The binder covers a patch of β-strands and loops, together with the edge of a helix, on a type II toxin-antitoxin system RelE/ParE family toxin from Embleya. This surface mixes hydrophobic, polar and charged side chains.

Target sequence: MARYRVQFTDSAENNIAKLPATRQRQIKSAADSALGSDPYGNGSSSVRGNRDRRDVTLANAILTYEVSPNVVVVTVVQVVAPFG

Starting binder, an antibody Fv: VH: EVQLVESGGGLVQPGGSLRLSCAASGFTLSSSVMNWVRQAPGKGLEWVGEINNIEGVITTHYAESVKGRFTISRDDSKNSLYLQMNSLKTEDTAVYYCARRTFTVINGQLRESTFDPWGQGTTVTVSS VL: DIVMTQTPLSLSVTPGQPASISCKSSQSYESGIFKRYINWVLQKPGQSPQRLIYELSKRASGVPDRFSGSGSGTDFTLKISRVEAEDVGVYYCMQTLQGTTFGQGTKLEIK

Co-folded model of the target and the binder:
């Protein structure tokens, strides 16, 4: 069960909208499952010493996201898909 | 030994069509990310497009200069990659290479991305 | 699209001397993920391109340790500590993070 609600900015939605529908679904599902369960895990790394700004590779895409622990929300701000 | 061999190049008139082939050996092409790259005479390398399979999803991507005119496909039974070129222009004159995208898998994810091996190339000349 | 700009476009080097090729990208990425997708390709005279450096600084199999890659942000460098006659050819930097784009190439010659 997910402890964090995962949401995407308009910018991140635009990043993934360029991909096939199945890929969009895979990326969003992986983000919801992995980041919802443990936004600090999954082999993610902090960005410039900020524990709550992270990147991770999921479903063969690189996601940059922010963790808001006080409201239990993850916000994905960028998605890059090097392999489509 | 891992190897790629292109064929099908030749002389063609502007507006014509040509299909290039790339035969793979030493690895299974259908499980790989494959690319076409071209090189006009005396010029540098230009990426043409790719075909990949990400978690069961087959995708293709093309350089803007060829989008709508070129189509990448593959035939698993022949372990071969194809480039169908339509509405050819003189600026499409080049040596065409196929290349495999080499990568590692870390935590079930593709990570490293580079081209290895490259084929020997096949020459396409588009001229009146 | 990410544009990769190489300098110089041509080098003429005395054997045994060092060489340095610069590659600059038109954009950068926050967490440094871009460097994992920076590669160098060598095309020797009359040959197909071949992998030289991948993941910024890792040498391909059979590449001598006199070749090294480095960089961060938008600035990447290929260095050859001691140029040898076999090093002649055209060197391309390349990114594969967002699409695939090559630099213009740097022709290395022996003088």
């Amino acid at each position: 069960m997910a402890r964090y609600r995962v949401q995407f900015t308009d910018s991140a939605e635009n990043n993934i909208a360029k991909l096939p529908a199945t890929r969009q679904r895979q990326i969003k599902s992986a983000a919801d499952s992995a980041l919802g369960s443990d936004p600090y895990g999954n082999g993610s790394s902090s960005v410039r010493g900020n524990r709550d700004r992270r990147d991770v590779t999921l479903a063969n895409a690189i996601l940059t996201y922010e963790v808001s622990p006080n409201v239990v929300v993850v916000t994905v701000v960028q998605v890059v898909a090097p392999f489509g | 030994e891992v190897q790629l061999v292109e064929s099908g190049g030749g002389l063609v008139q502007p507006g014509g069509s040509l299909r290039l082939s790339c035969a793979a050996s030493g690895f299974t092409l259908s499980s790989s990310v494959m690319n076409w790259v071209r090189q006009a005479p005396g010029k540098g390398l230009e990426w043409v497009g790719e075909i990949n399979n990400i978690e069961g999803v087959i995708t293709t991507h093309y350089a803007e200069s060829v989008k709508g005119r070129f189509t990448i496909s593959r035939d698993d039974s022949k372990n071969s990659l194809y480039l169908q070129m339509n509405s050819l222009k003189t600026e499409d004159t080049a040596v065409y290479y196929c290349a495999r995208r080499t990568f590692t898998v870390i935590n079930g994810q593709l990570r490293e991305s580079t081209f290895d091996p490259w084929g020997q190339g096949t020459t396409v000349t588009v001229s009146s | 699209d990410i544009v990769m700009t190489q300098t110089p476009l041509s080098l003429s080097v005395t054997p045994g001397q060092p060489a340095s090729i610069s590659c600059k990208s038109s954009q950068s990425y926050e967490s440094g993920i871009f460097k994992r997708y920076i590669n160098w390709v060598l095309q020797k005279p009359g040959q197909s391109p071949q992998r030289l450096i991948y993941e910024l600084s890792k040498r391909a199999s059979g590449v001598p340790d006199r070749f090294s890659g480095s960089g961060s942000g938008t600035d990447f460098t290929l260095k050859i500590s001691r140029v040898e006659a076999e090093d002649v050819g055209v060197y391309y930097c390349m990114q594969t993070l967002q699409g695939t784009t090559f630099g213009q190439g740097t022709k290395l010659e022996i003088k």

Heavy- and light-chain residues carry the prefixes H: and L:, target residues have none, and numbering is sequential along each chain. Every structure and outcome here comes from computation, not from an assay. Each design is compared with the best so far, called the parent sequence, and replaces it only by ranking higher.

## Design 1: L:G32D and L:Y37F

In CDR-L1, L:Gly32 has no steady target contact, while L:Tyr37 rests against Ile62 and Pro82. Together, the swaps are predicted to boost binding, and both are kept. L:Asp32 forms a salt bridge with Arg48, and L:Phe37 preserves the ring's packing without the hydroxyl. The new charge pair is a plausible cause, but CDR-H3 contacts also change, and neither swap is tested alone.

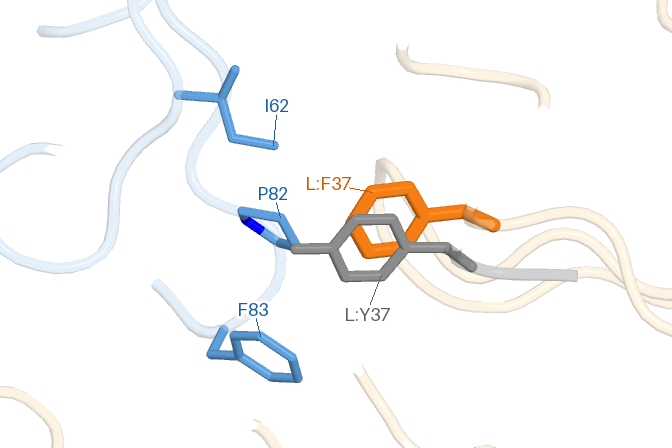
L:Y37F beside Ile62, Pro82 and Phe83, with the old side chain gray, the new one orange and target residues blue. Dashes in these pictures mark polar contacts in a single prediction; the text follows the consensus of the predictions, so the two can differ.

## Design 2: L:L97P

L:Leu97 in CDR-L3 packs against Val80. With proline here, the design ranks lower. The short ring only grazes Val80 and Pro82, suggesting that leucine's reach is needed to cover this hydrophobic spot.

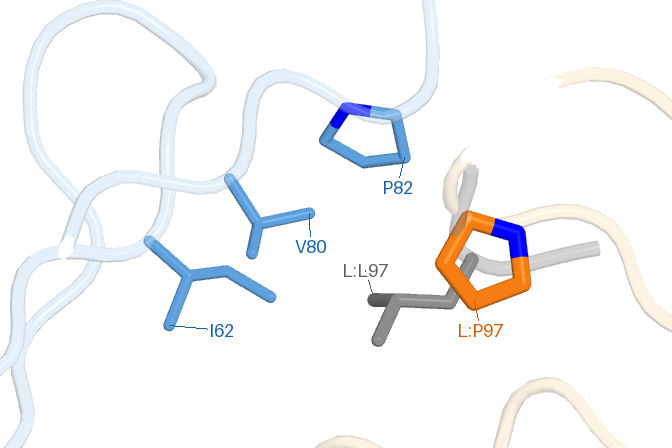
L:L97P near Ile62, Val80 and Pro82.

## Design 3: H:V57W and H:F103G

H:Val57 in CDR-H2 touches Thr22 and Arg23, and H:Phe103 in CDR-H3 lies against Asn60 and Phe83. Predicted binding is reduced. Despite its size, tryptophan only brushes Thr22, while glycine hardly reaches Phe83. Poorer packing at either position could be responsible.

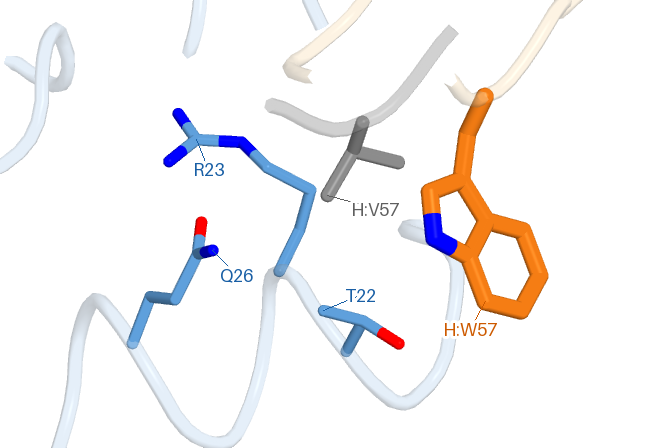
H:V57W with Thr22, Arg23 and Gln26.

## Design 4: H:V57L, H:F103A and H:N107Q

The same two packing residues change along with H:Asn107, a CDR-H3 residue in faint contact with Gly43. The combination is expected to hurt. Leucine retains valine's partners, alanine keeps Phe83 but loses Asn60, and glutamine finds no steady partner. As in the previous design, H:Val105 leaves Thr57, so disturbed CDR-H3 packing may be a shared cause.

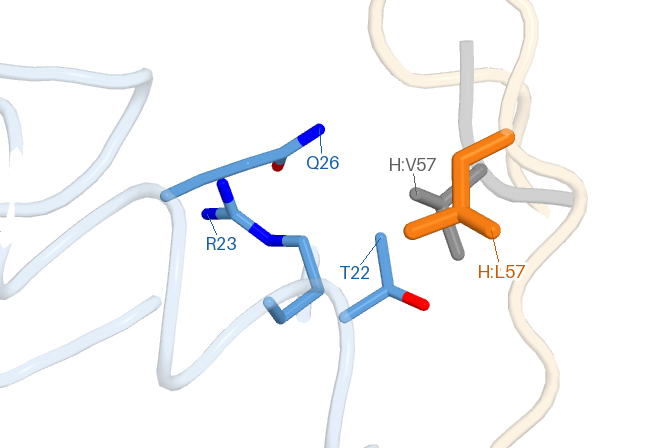
H:V57L with Thr22, Arg23 and Gln26.

## Design 5: H:E55N

H:Glu55 in CDR-H2 hydrogen-bonds to Asn60 and, through its backbone, to Gln26. Predicted binding is essentially unchanged, so glutamate stays. Asparagine makes only glancing contact with Arg23, Gln26 and Asn60. The lost bonds apparently contribute little, as is common when water can substitute for a polar partner.

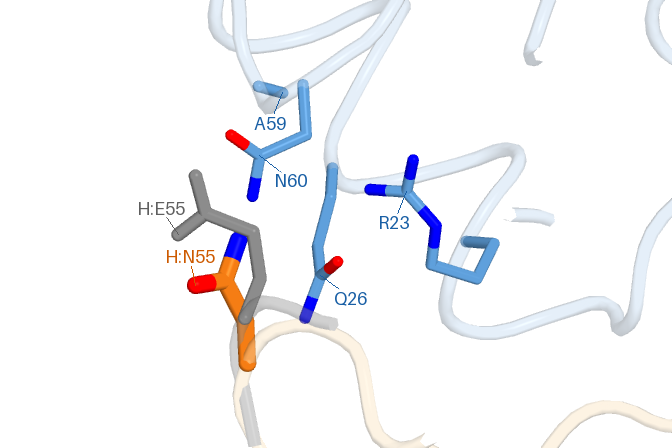
H:E55N among Arg23, Gln26, Ala59 and Asn60.

## Design 6: H:N52D

H:Asn52 in CDR-H2 touches Phe83 and hydrogen-bonds to its backbone. The swap is predicted to diminish binding. Aspartate keeps the packing but loses the bond. The two side chains have nearly the same shape, so the likely cause is the replacement of a neutral hydrogen-bond donor with a charged acceptor.

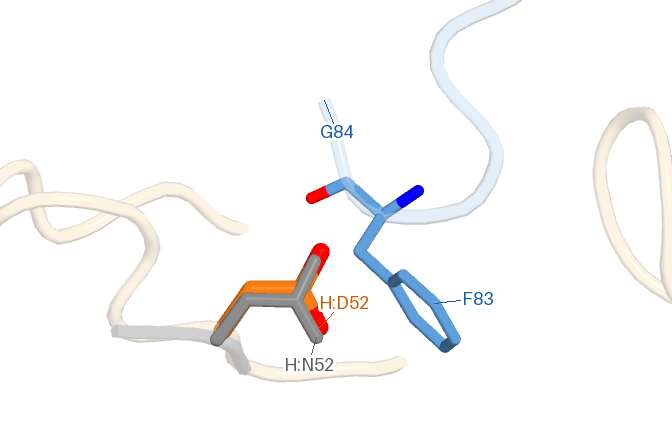
H:N52D beside Phe83 and Gly84.

## Design 7: H:E55F

An aromatic ring replaces H:Glu55, the polar partner of Gln26 and Asn60. The design ranks about level with the parent sequence and is set aside. Phenylalanine lies against Gln26, Ala59 and Asn60 without the hydrogen bonds, which again suggests a tolerant position.

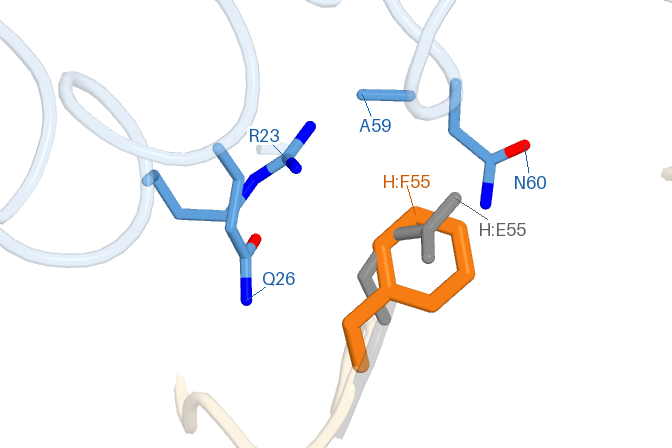
H:E55F among Arg23, Gln26, Ala59 and Asn60.

## Design 8: L:K35E

L:Lys35 in CDR-L1 makes no lasting contact with the target. Reversing its charge is expected to help, and the swap is kept. L:Glu35 forms a salt bridge with Arg48, which also gains a hydrogen bond from the L:Tyr29 backbone. A second acid probably suits this arginine better than the like-charged lysine does.

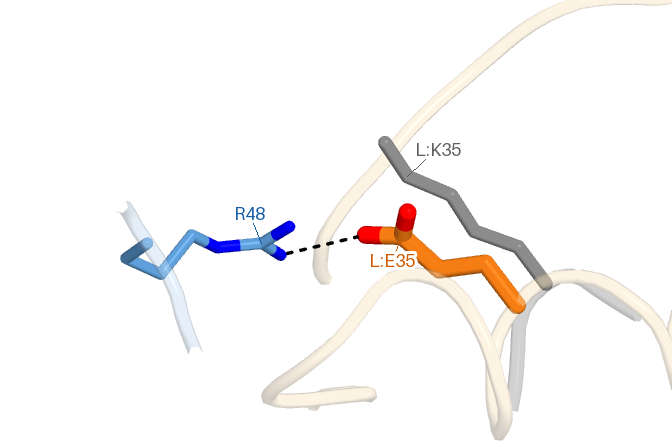
L:K35E beside Arg48.

## Design 9: H:F103I

H:Phe103, which contacts Asn60 and Phe83, now changes alone. The design ranks lower. Isoleucine retains only Phe83, and further along CDR-H3, H:Val105 and H:Gly108 lose contacts with Thr57. The branched side chain may fit this arrangement of the loop poorly, even though it is hydrophobic.

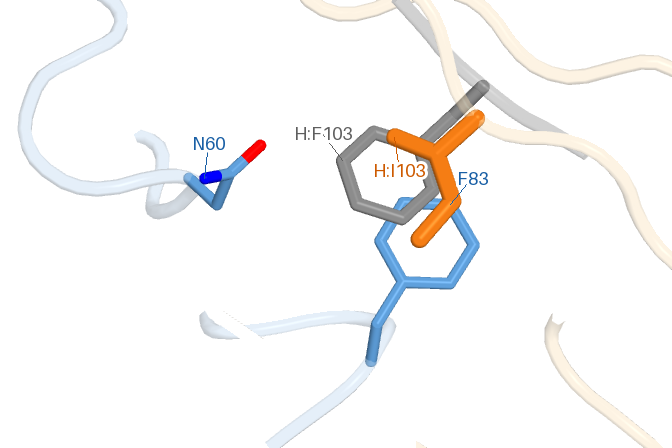
H:F103I with Asn60 and Phe83.

## Design 10: H:F103P, H:V105I and H:E112G

Within CDR-H3, H:Phe103 meets Asn60 and Phe83, H:Val105 meets Thr57, and H:Glu112 skims Phe83. Predicted binding is improved, and all three swaps enter the parent sequence.

Proline sits against Phe83, while the other two new residues have no steady contact. The binder shifts on the target, and H:Arg101 and H:Gln109 gain hydrogen bonds to the backbones of Pro82 and Thr57, respectively. Proline restricts a backbone and glycine frees it, so a reshaped loop may explain the gain, though no single swap can be credited.

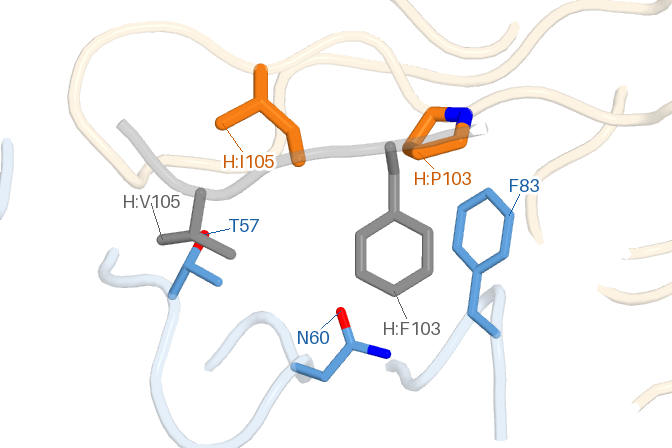
H:F103P and H:V105I with Thr57, Asn60 and Phe83.

## Design 11: H:R101I and H:Q109T

Besides making those backbone bonds, H:Arg101 touches Phe83, and H:Gln109 touches Gly43 and Thr57. This CDR-H3 pair of swaps is predicted to diminish binding. Isoleucine still meets Phe83 but cannot bond to Pro82, and threonine scarcely reaches Gly43 or Thr57. One or both positions probably need a long polar side chain to reach the target's backbone.

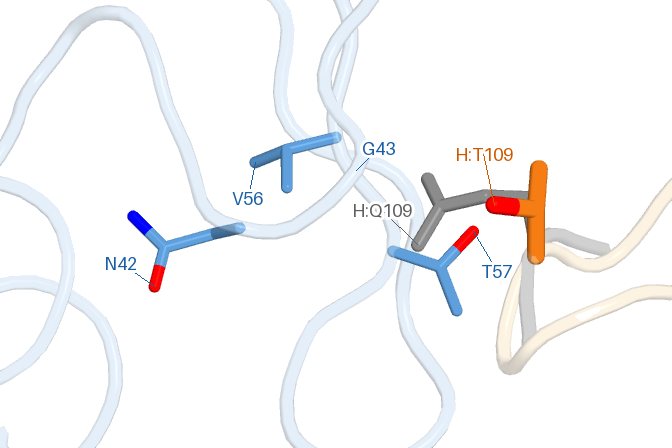
H:Q109T near Asn42, Gly43, Val56 and Thr57.

## Design 12: H:R101F and L:F34N

H:Arg101 bonds to Pro82, while L:Phe34 in CDR-L1 covers Ile62, Gln78 and Val80. The design ranks far lower. H:Phe101 packs against Pro82 and Phe83 without the hydrogen bond, and L:Asn34 trades the ring's packing for a bond to Gln78. Uncovering the hydrophobic strand residues is probably costly, although the loss of arginine may contribute too.

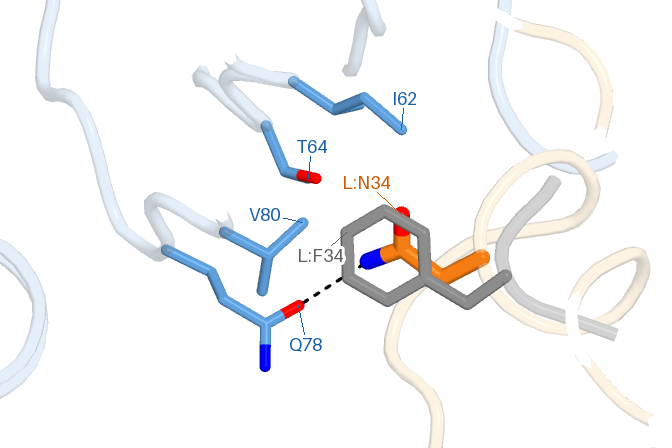
L:F34N with Ile62, Thr64, Gln78 and Val80.

## Design 13: H:L110F

H:Leu110 in CDR-H3 contacts Ile62, Pro82 and Phe83, and its backbone bonds to Thr57. The swap is predicted to boost binding and is carried forward. Phenylalanine keeps the backbone bond and spreads over Thr57, Asn60, Ile62 and Phe83. The broad ring seems to fill this site better, even though L:Glu30 loses its salt bridge with Arg53.

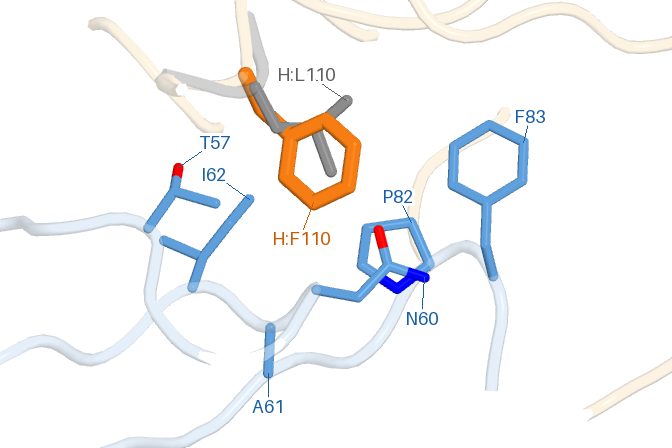
H:L110F among Thr57, Asn60, Ile62, Pro82 and Phe83.

## Design 14: H:E55Y

In the current parent sequence, H:Glu55 touches and hydrogen-bonds to Gln26. Tyrosine leaves predicted binding about the same and is not adopted. It leans on Arg23 and Gln26, apparently an even exchange for the lost bond.

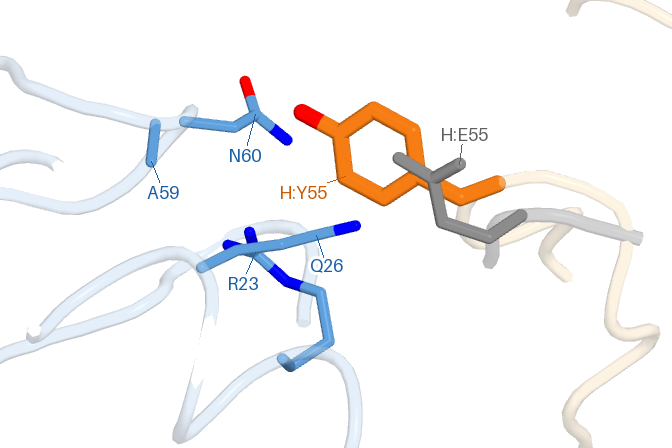
H:E55Y among Arg23, Gln26, Ala59 and Asn60.

## Design 15: H:P103F and L:F34K

H:Pro103 rests on Phe83, and L:Phe34 on Ile62, Gln78 and Val80. Predicted binding is sharply reduced. H:Phe103 contacts Pro82 and Phe83, while L:Lys34 gains a salt bridge with Asp55 and hydrogen bonds to Thr64 and Gln78. These bonds may not repay the cost of burying a charge and losing hydrophobic cover. Both designs lacking L:Phe34 fall steeply, but each also alters CDR-H3.

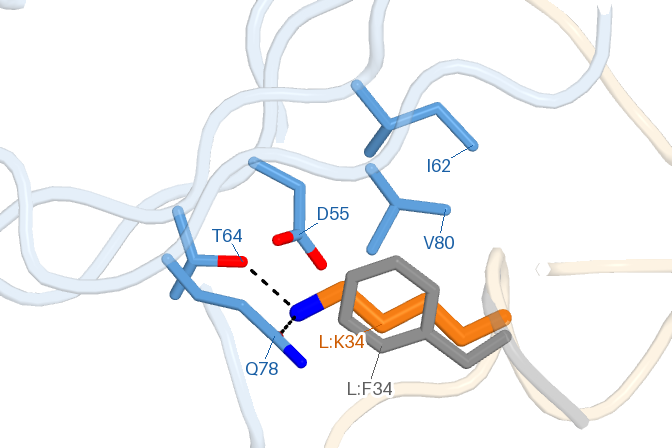
L:F34K with Asp55, Ile62, Thr64, Gln78 and Val80.

## Design 16: H:Q109R, H:F110S and L:F37V

H:Gln109 bonds to the backbones of Asn42 and Thr57, H:Phe110 spans Thr57, Asn60, Ile62 and Phe83, and L:Phe37 covers Ile62 and Pro82. This design ranks far below the parent sequence. The binder cannot be placed reliably, so there are no new contacts to explain the result. Removing two rings around Ile62 is a plausible cause, though the added arginine may also matter.

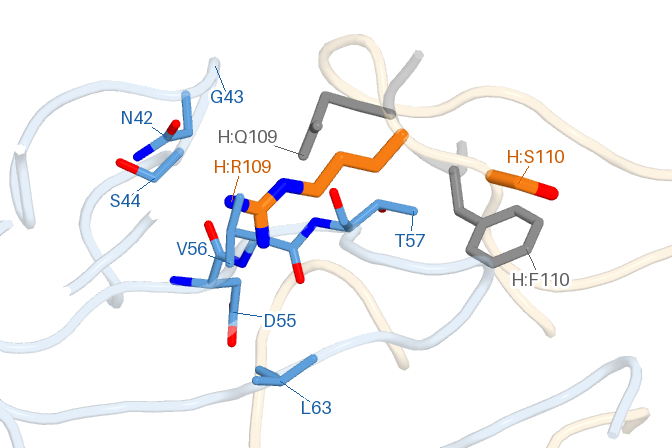
H:Q109R and H:F110S, laid onto the parent sequence's pose, near Asn42, Gly43, Asp55 and Thr57.

## The best design

Design 13 is the best overall and ranks far above the start in predicted binding. It carries L:G32D, L:K35E, L:Y37F, H:F103P, H:V105I, H:L110F and H:E112G.

Final sequence: VH: EVQLVESGGGLVQPGGSLRLSCAASGFTLSSSVMNWVRQAPGKGLEWVGEINNIEGVITTHYAESVKGRFTISRDDSKNSLYLQMNSLKTEDTAVYYCARRTPTIINGQFRGSTFDPWGQGTTVTVSS VL: DIVMTQTPLSLSVTPGQPASISCKSSQSYESDIFERFINWVLQKPGQSPQRLIYELSKRASGVPDRFSGSGSGTDFTLKISRVEAEDVGVYYCMQTLQGTTFGQGTKLEIK

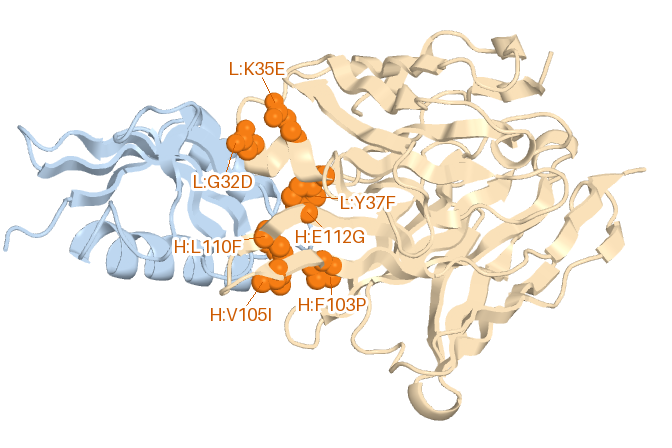
The final complex, with the target pale blue, the binder pale orange and side chains that differ from the start as orange spheres.

## What this target wants

The predictions favor hydrophobic cover over Ile62, Val80, Pro82 and Phe83, supplied by aromatic rings at H:110, L:34 and L:37 and by leucine at L:97. Beside this core, they favor acids at L:32 and L:35 facing Arg48, and hydrogen-bond donors that reach the target's backbone: H:Asn52, H:Arg101 and H:Gln109. Single swaps support the choices at H:52, H:110, L:35 and L:97, while the rest are inferred from combinations.

Position H:103 appears to depend on context: phenylalanine outranks isoleucine in the earlier loop, whereas proline is favored in company with H:Ile105 and H:Gly112. Position H:55 accepts acidic, amide and aromatic side chains about equally.

The predictions argue against replacing the core rings with small or polar residues, even where new hydrogen bonds form. They also disfavor proline at L:97, aspartate at H:52 and lysine at L:35 near Arg48.